Designing an antibody Fv against the thiosulfate sulfurtransferase GlpE

The surface that this antibody covers on GlpE, a bacterial thiosulfate sulfurtransferase, has two kinds of chemistry. On one side, the end of a helix and the loop after it offer charged side chains and exposed backbone. On the other, residues from strands and a further helix form a hydrophobic patch.

Target sequence: MAKNHSPRFLEIVNSAKSRVPECTVQDVKSRRDKGEEFILIDVREDKEFNKGRIPGAIHLGKGIIERDVEQLVPDTSTLLILYCGGGFRSALAADNLQTMGYTNVISMDGGFSGWKSADYEIETE

Starting Fv: VH: QVQLVQSGAEVKKPGASVKVSCKASGYLFLFTYIHWVRQAPGQGLEWVGWIEVYKGETFYAQKFRGRVTMTRDTSISTAYMELSRLRSDDTAVYYCARQLLQSDYRLFDYWGRGTLVTVSS VL: QAVLTQPPSVSGAPGQRVTISCTGSSSNIGAGNEVHWYQQLPGTAPKLLIYGNNRRHSGVPDRFSGSKSGTSASLAITGLQAEDEADYYCQSTGDNKRDFVFGGGTQLTVL

Folding the sequences together gives this model.
Amino acid sequence: MAKNHSPRFLEIVNSAKSRVPECTVQDVKSRRDKGEEFILIDVREDKEFNKGRIPGAIHLGKGIIERDVEQLVPDTSTLLILYCGGGFRSALAADNLQTMGYTNVISMDGGFSGWKSADYEIETE
Amino acid sequence: QVQLVQSGAEVKKPGASVKVSCKASGYLFLFTYIHWVRQAPGQGLEWVGWIEVYKGETFYAQKFRGRVTMTRDTSISTAYMELSRLRSDDTAVYYCARQLLQSDYRLFDYWGRGTLVTVSS
Amino acid sequence: QAVLTQPPSVSGAPGQRVTISCTGSSSNIGAGNEVHWYQQLPGTAPKLLIYGNNRRHSGVPDRFSGSKSGTSASLAITGLQAEDEADYYCQSTGDNKRDFVFGGGTQLTVL
């Protein structure tokens, strides 16, 4: 994940990033500190989520988020912030949710790796 | 605007049970904790426990384990606290209060107006 | 179980400064657990006043401030006004951060 990505994968990720708003881990930390209301979605795999996550993150894996998000978040104007390991999978997922009519979707660049590097609180168990 | 609307006052006899409701509006109920906090007449605030609305997970103060049950119905944005085997010293105002799931602070930013439960023989 | 100790009462004259202490232990406040403060006006529900040790909730006047040092936290009110007469509670978490605990409360009287 943190290694060299394949060129074709980078191509679709960079295309998605051109359409999707992004934020930093510091931006998300700031929103949490101010008590702003939003939904933080971890799009990583089950095993990644179970080992550790951002506190309060809702788990909707990249492979199922398009199928399942509307039942969880029927109001398409709700602020959704998506993260993965580094910000690539979440950009792809955010792009698809925008196509589905979600109007307030942001991908957190740097992902869970960036969150840990900033020494912010994580949740295990 | 965030609101937590609680059920009306209750009068109970010792040994009975009471179930207090807390209906949420103006915010994303599913992505919060609901805490219950009580206050006996002339006394301070006492934390009873929480329910995490998304998963339904609960955690109770040790004093209340075995007598309290917290539940929710996400279809009507309502949390419940049931306290059984009531005693006279359970007479109190019972508050519900919100904690945001996406907050780094473990605090209660909005409160219901409280429900008076009176236990008398 | 964690315990937070507050003085039962404090008083001050209008315009003066008062402080309210909240003392825990090395396993809660001293371990970095944050302290929040609530104001309860007579006959009303508590409302959030100070959070994260020293941050004011929206709409709270800047004459209210909070601090934390060692195993204790403090709420300060400057320029004391009659409407500040209320009960004040500190709140934090226990060792495992799943338990929540209030201080015993402090009754503020404005003379």

Structures and the effects of each change are all inferred from computer predictions, not measured. The prefixes H: and L: mark the binder's heavy and light chains, and residues without a prefix belong to the target. Numbering is sequential along each chain rather than following an antibody scheme. Each trial is made from, and compared with, the best design so far, called the template.

In the first template, heavy-chain CDR-H1 and CDR-H2 cover the hydrophobic patch, with H:Leu28, H:Phe31 and H:Tyr54 spread over Ile39, Ile58 and Leu72. CDR-H3 reaches the charged helix around Arg32 and Asp33, where the light chain also joins in.

Trial 1 makes the change H:R106D in CDR-H3, where the arginine forms a salt bridge with Glu121. Scoring H:R106D suggests much poorer binding to the target. The aspartate finds no lasting partner, and nearby H:Asp104 no longer rests against Lys29. Reversing the charge probably turns an attraction to Glu121 into a repulsion.

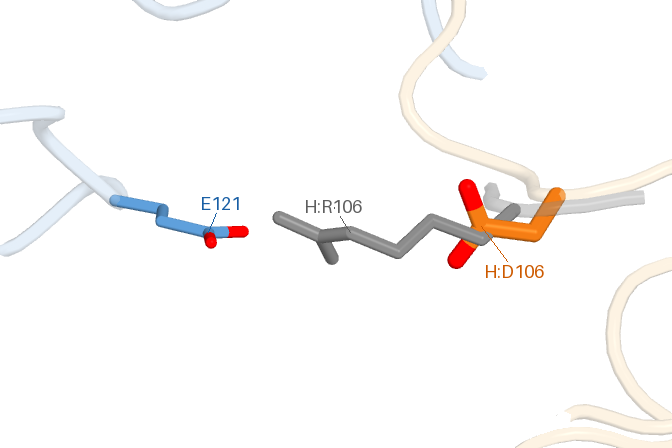
H:R106D beside Glu121, with the old side chain in gray, the new one in orange and the target residue in blue. Dashes in these pictures mark polar contacts in a single prediction; the text goes by what most predictions agree on, which may be fewer bonds.

Trial 2 combines H:Y27R/H:S103I. The CDR-H1 tyrosine only grazes Glu37, as the CDR-H3 serine does Arg32. Bearing these substitutions, the binder is predicted to bind less strongly. H:Arg27 makes a salt bridge with Asp75 and a hydrogen bond to Ser77, and H:Ile103 lies against Gly35. However, H:Gln102 loses its hydrogen bond to Arg32 and its contact with Leu40. The gains may not repay this disturbance of CDR-H3, though neither change can be blamed alone.

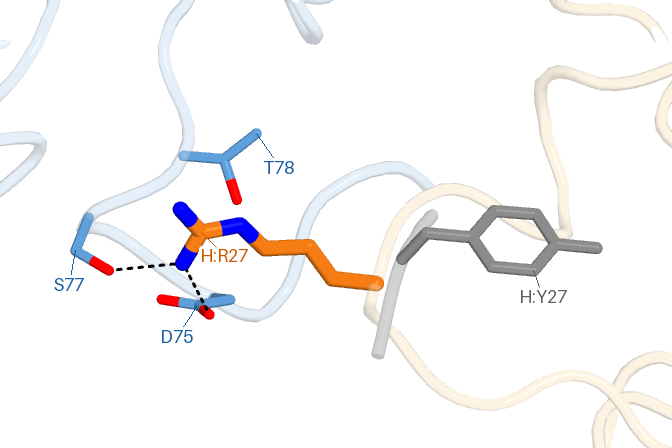
H:Y27R with Asp75, Ser77 and Thr78, the old binder overlaid on the new pose.

Trial 3 tests H:L30I/H:L101N. H:Leu30 in CDR-H1 brushes Leu72, while H:Leu101 in CDR-H3 sits against Gly56. With both changes in place, predicted binding falls sharply. The binder cannot be placed reliably on the target, so there are no new contacts to explain the loss.

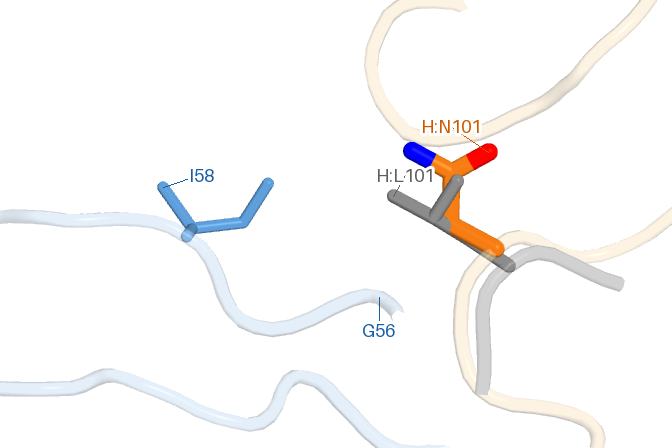
The H:L101N change of this pair, with Gly56 and Ile58.

Trial 4 introduces H:L100Y, replacing a CDR-H3 leucine that rests on Gly35 in the loop after the helix. Modelled binding with H:L100Y worsens greatly. The tyrosine lies against Glu37 and hydrogen-bonds to the Phe38 backbone, but the links from H:Gln102 to Arg32 and the packing of H:Asp104 against Lys29 are lost. Making room for the ring seems to loosen the loop's hold on the helix.

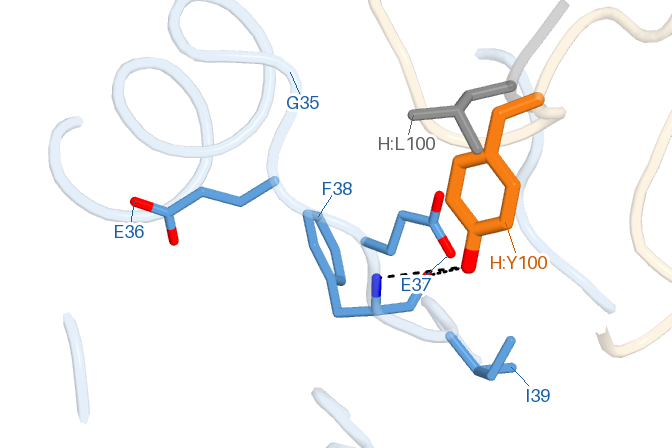
H:L100Y beside the target stretch from Gly35 to Ile39.

Trial 5 swaps the leucine on Gly56 for its isomer, through H:L101I. Scoring this change suggests poorer binding. Isoleucine still meets Gly56, but L:Tyr51 loses its hydrogen bond to the Asp33 backbone and L:Arg55 its salt bridge with Asp33. Branching closer to the backbone may shift how the Fv sits, with effects that reach the light chain.

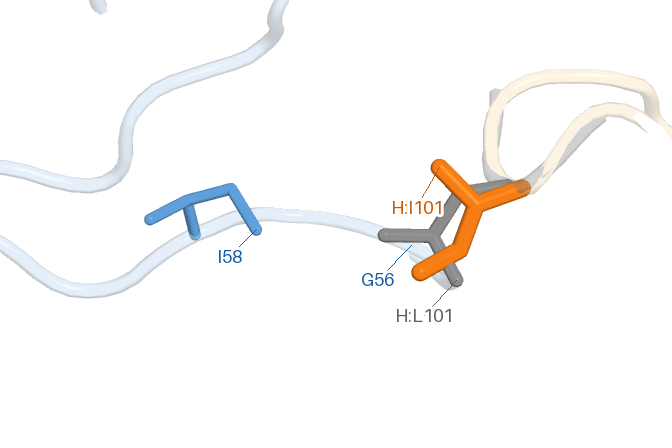
H:L101I with Gly56 and Ile58.

Trial 6 moves to the light-chain framework with L:Y51R, where the tyrosine hydrogen-bonds to the backbone of Asp33. Bearing this substitution, the binder is expected to bind with about the same strength, and the template keeps its tyrosine. Arginine preserves the hydrogen bond and also leans on Lys34. Either donor appears able to serve here.

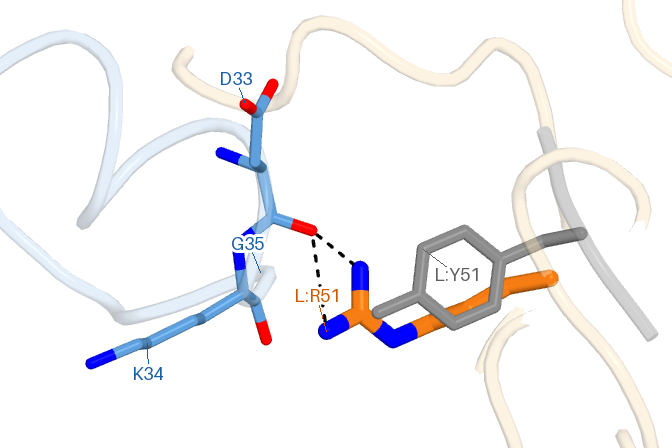
L:Y51R with Asp33, Lys34 and Gly35.

Trial 7 returns to the leucine on Gly35 with H:L100F. With phenylalanine in place, computed binding falls steeply. The ring meets Glu37, while the hydrogen bonds from H:Gln102 to Arg32 and from L:Tyr51 to Asp33 disappear. Since phenylalanine lacks tyrosine's hydroxyl, the ring itself is the likely difficulty in both variants.

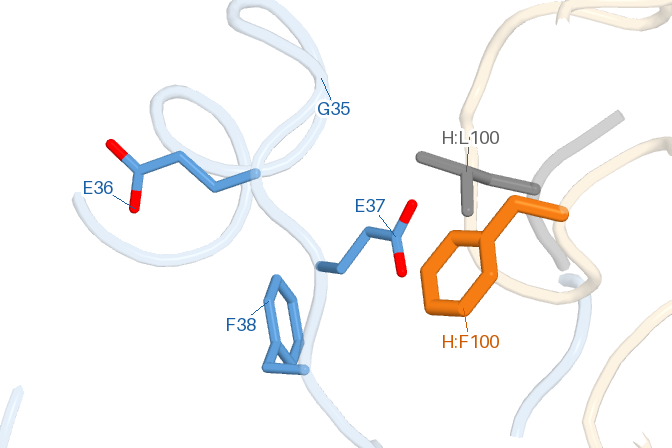
H:L100F with Gly35, Glu36, Glu37 and Phe38.

Trial 8 applies H:L101N alone, replacing the leucine that covers Gly56. Predicted binding with H:L101N worsens greatly. Asparagine only skims Pro55 and Gly56. Glycine leaves its backbone open to close packing, and a shorter, polar side chain probably covers it poorly. This change could by itself account for the loss in trial 3.

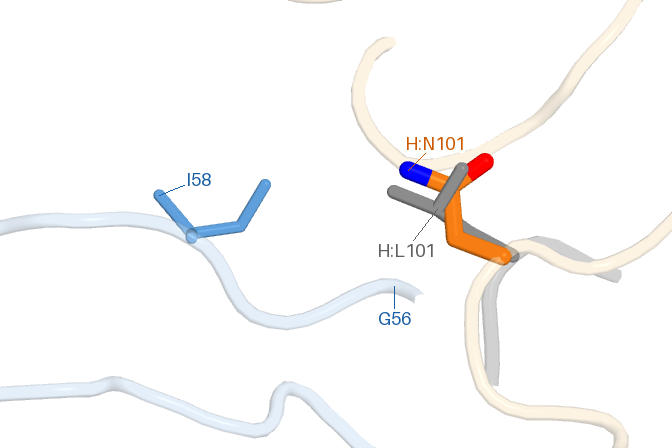
H:L101N on its own, with Gly56 and Ile58.

Trial 9 replaces the same leucine over Gly56 through H:L101Y. Scoring H:L101Y suggests weaker binding. Tyrosine keeps Gly56 and extends to Ile58, but neighbouring H:Leu100 comes off Gly35. Taken together, the variants imply that this site needs nonpolar packing and that leucine's shape supplies it best.

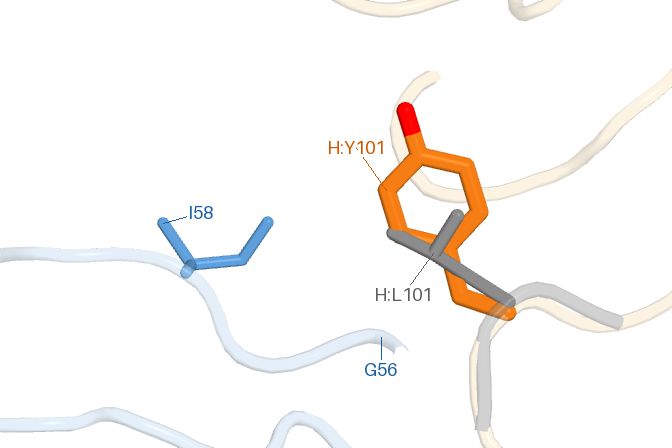
H:L101Y with Gly56 and Ile58.

Trial 10 makes H:F31M in CDR-H1, where the phenylalanine presses on Ile39 and Ile58. Bearing methionine, the binder is predicted to hold the target less strongly. Both isoleucines remain in contact, yet CDR-H3 loses packing and hydrogen bonding at Arg32, and L:Tyr51 releases the Asp33 backbone. A rigid ring may position the Fv better than a flexible chain does.

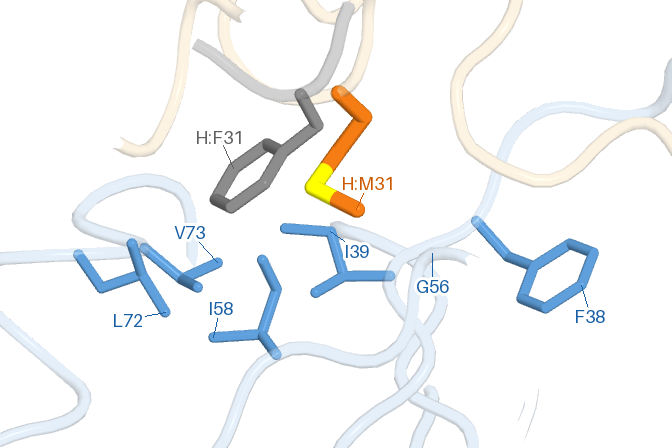
H:F31M among Phe38, Ile39, Gly56, Ile58, Leu72 and Val73.

Trial 11 tests H:L30Y, at the leucine that lightly touches Leu72. With H:L30Y in place, modelled binding falls. The tyrosine settles against Leu72 and H:Phe31 gains Val73, so the contacts do not explain the decline.

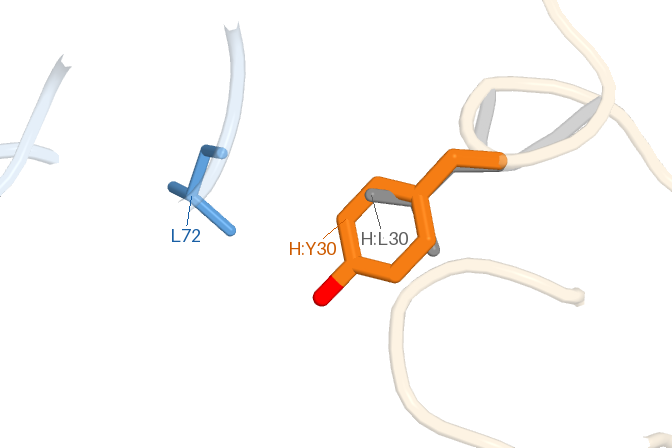
H:L30Y next to Leu72.

Trial 12 pairs H:L100H/L:R55K. The leucine rests on Gly35, and the CDR-L2 arginine lies against Asp33 in a salt bridge. Computed binding with this pair worsens greatly. Histidine contacts and hydrogen-bonds to Glu37, lysine makes no stable contact, and H:Gln102 and L:Tyr51 lose their hydrogen bonds to Arg32 and Asp33, respectively. Another ring at H:100 and a shorter cation at L:55 may both contribute, but their effects cannot be separated.

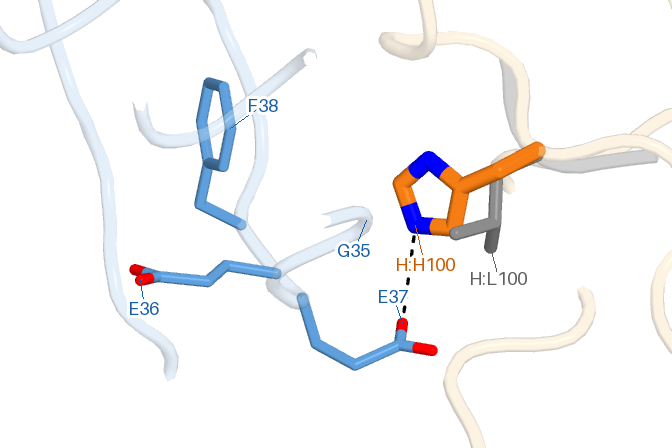
H:L100H with Gly35, Glu36, Glu37 and Phe38.

Trial 13 introduces H:D104I in CDR-H3. The aspartate nestles against Lys29 and Arg32 and forms salt bridges with them, though it also lies near the like charges of Asp33 and Glu121. Scoring H:D104I suggests far poorer binding. No dependable pose emerges, so contacts offer no explanation. A plausible reading is that a hydrophobic side chain, unable to form hydrogen bonds, is ill suited to such charged surroundings.

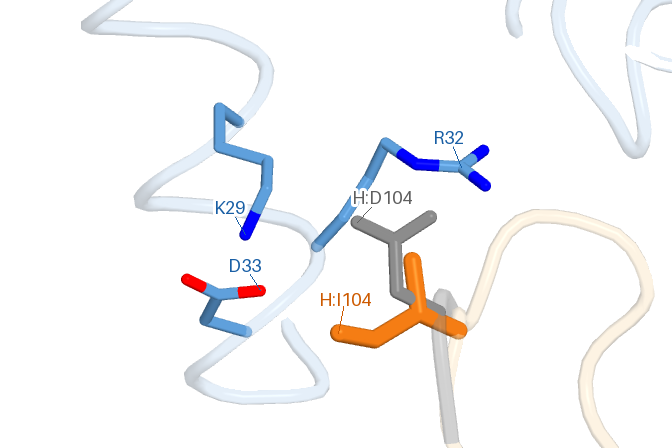
H:D104I with Lys29, Arg32 and Asp33.

Trial 14, still built on the starting design, makes H:L107H at a CDR-H3 leucine with no persistent target contact. Bearing this substitution, the binder is predicted to bind more strongly, and it becomes the template. Histidine has no steady contact either, but H:Tyr105 gains a hydrogen bond to Asp33. The benefit is probably indirect, through the conformation of the loop.

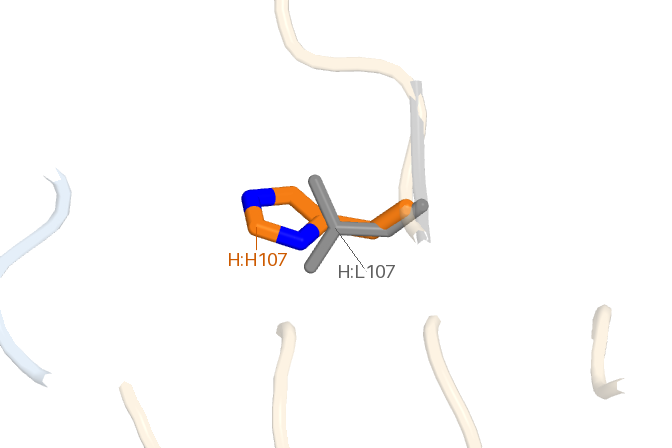
H:L107H, with no target residue near enough to be drawn.

Trial 15 adds H:Q102V to this template. The CDR-H3 glutamine hydrogen-bonds to Arg32 and the Gly56 backbone, and lies against Phe38 and Leu40. With H:Q102V in place, predicted binding rises, and the change is carried forward. Valine retains Phe38 and bonds to Arg32 through its own backbone. H:Arg98 gains a salt bridge with Glu37, and H:Leu100 moves from Gly35 to Glu37. A compact nonpolar residue may let the loop seat itself better without giving up Arg32.

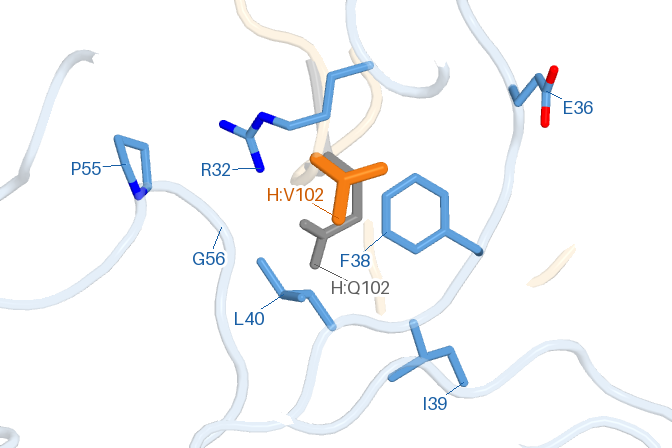
H:Q102V with nearby target residues including Arg32, Phe38, Leu40 and Gly56.

Trial 16 tests H:Y27T/H:D104S. The tyrosine grazes Glu37, while the aspartate pairs with Lys29 and Arg32 close to the acidic Asp33 and Glu121. Modelled binding with the pair improves, and both changes join the template. H:Thr27 hydrogen-bonds to Glu37. H:Ser104 fits against Arg32 and Asp33, bonding backbone to backbone with the former and to both the backbone and side chain of the latter. H:Leu28 gains Thr78 and H:Phe31 gains Val73, although H:Tyr105 loses its hydrogen bond to Asp33. Serine may relieve repulsion while keeping the polarity that isoleucine lacks, but neither change is tested alone.

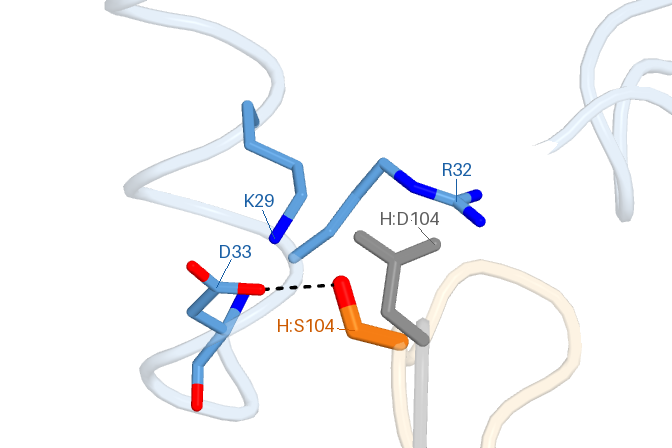
H:D104S with Lys29, Arg32 and Asp33.

The best design overall carries H:Y27T/H:Q102V/H:D104S/H:L107H. It is predicted to bind far better than the start, and its interface is modelled with confidence.

Final Fv: VH: QVQLVQSGAEVKKPGASVKVSCKASGTLFLFTYIHWVRQAPGQGLEWVGWIEVYKGETFYAQKFRGRVTMTRDTSISTAYMELSRLRSDDTAVYYCARQLLVSSYRHFDYWGRGTLVTVSS VL: QAVLTQPPSVSGAPGQRVTISCTGSSSNIGAGNEVHWYQQLPGTAPKLLIYGNNRRHSGVPDRFSGSKSGTSASLAITGLQAEDEADYYCQSTGDNKRDFVFGGGTQLTVL

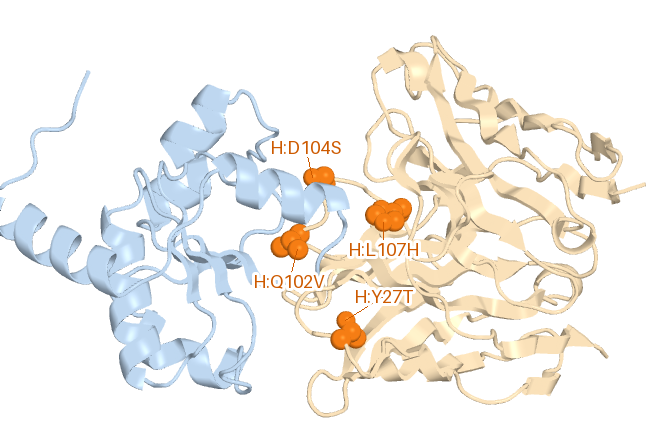
The whole final complex, with the target in pale blue, the binder in pale orange and the side chains that differ from the start as orange spheres.

On GlpE's hydrophobic patch, the predictions favor a nonpolar cover of H:Leu28, H:Leu30, H:Phe31 and H:Tyr54, with H:Leu101 over Gly56 and a compact valine at H:102 against Phe38. On the charged side they favor keeping H:Arg106 for Glu121 and probably L:Arg55 for Asp33, along with a hydrogen-bond donor at L:51. Small polar residues at H:27 and H:104 are favored as a pair, serving Glu37 and the end of the helix, and histidine is preferred to leucine at H:107, just outside the contact surface.

The predictions argue against rings at H:100, departures from leucine at H:101, methionine at H:31, tyrosine at H:30, a hydrophobic residue at H:104 and an acid at H:106. More broadly, they favor designs that preserve the hydrogen bonding around Arg32 and Asp33 over those that trade it for new contacts elsewhere.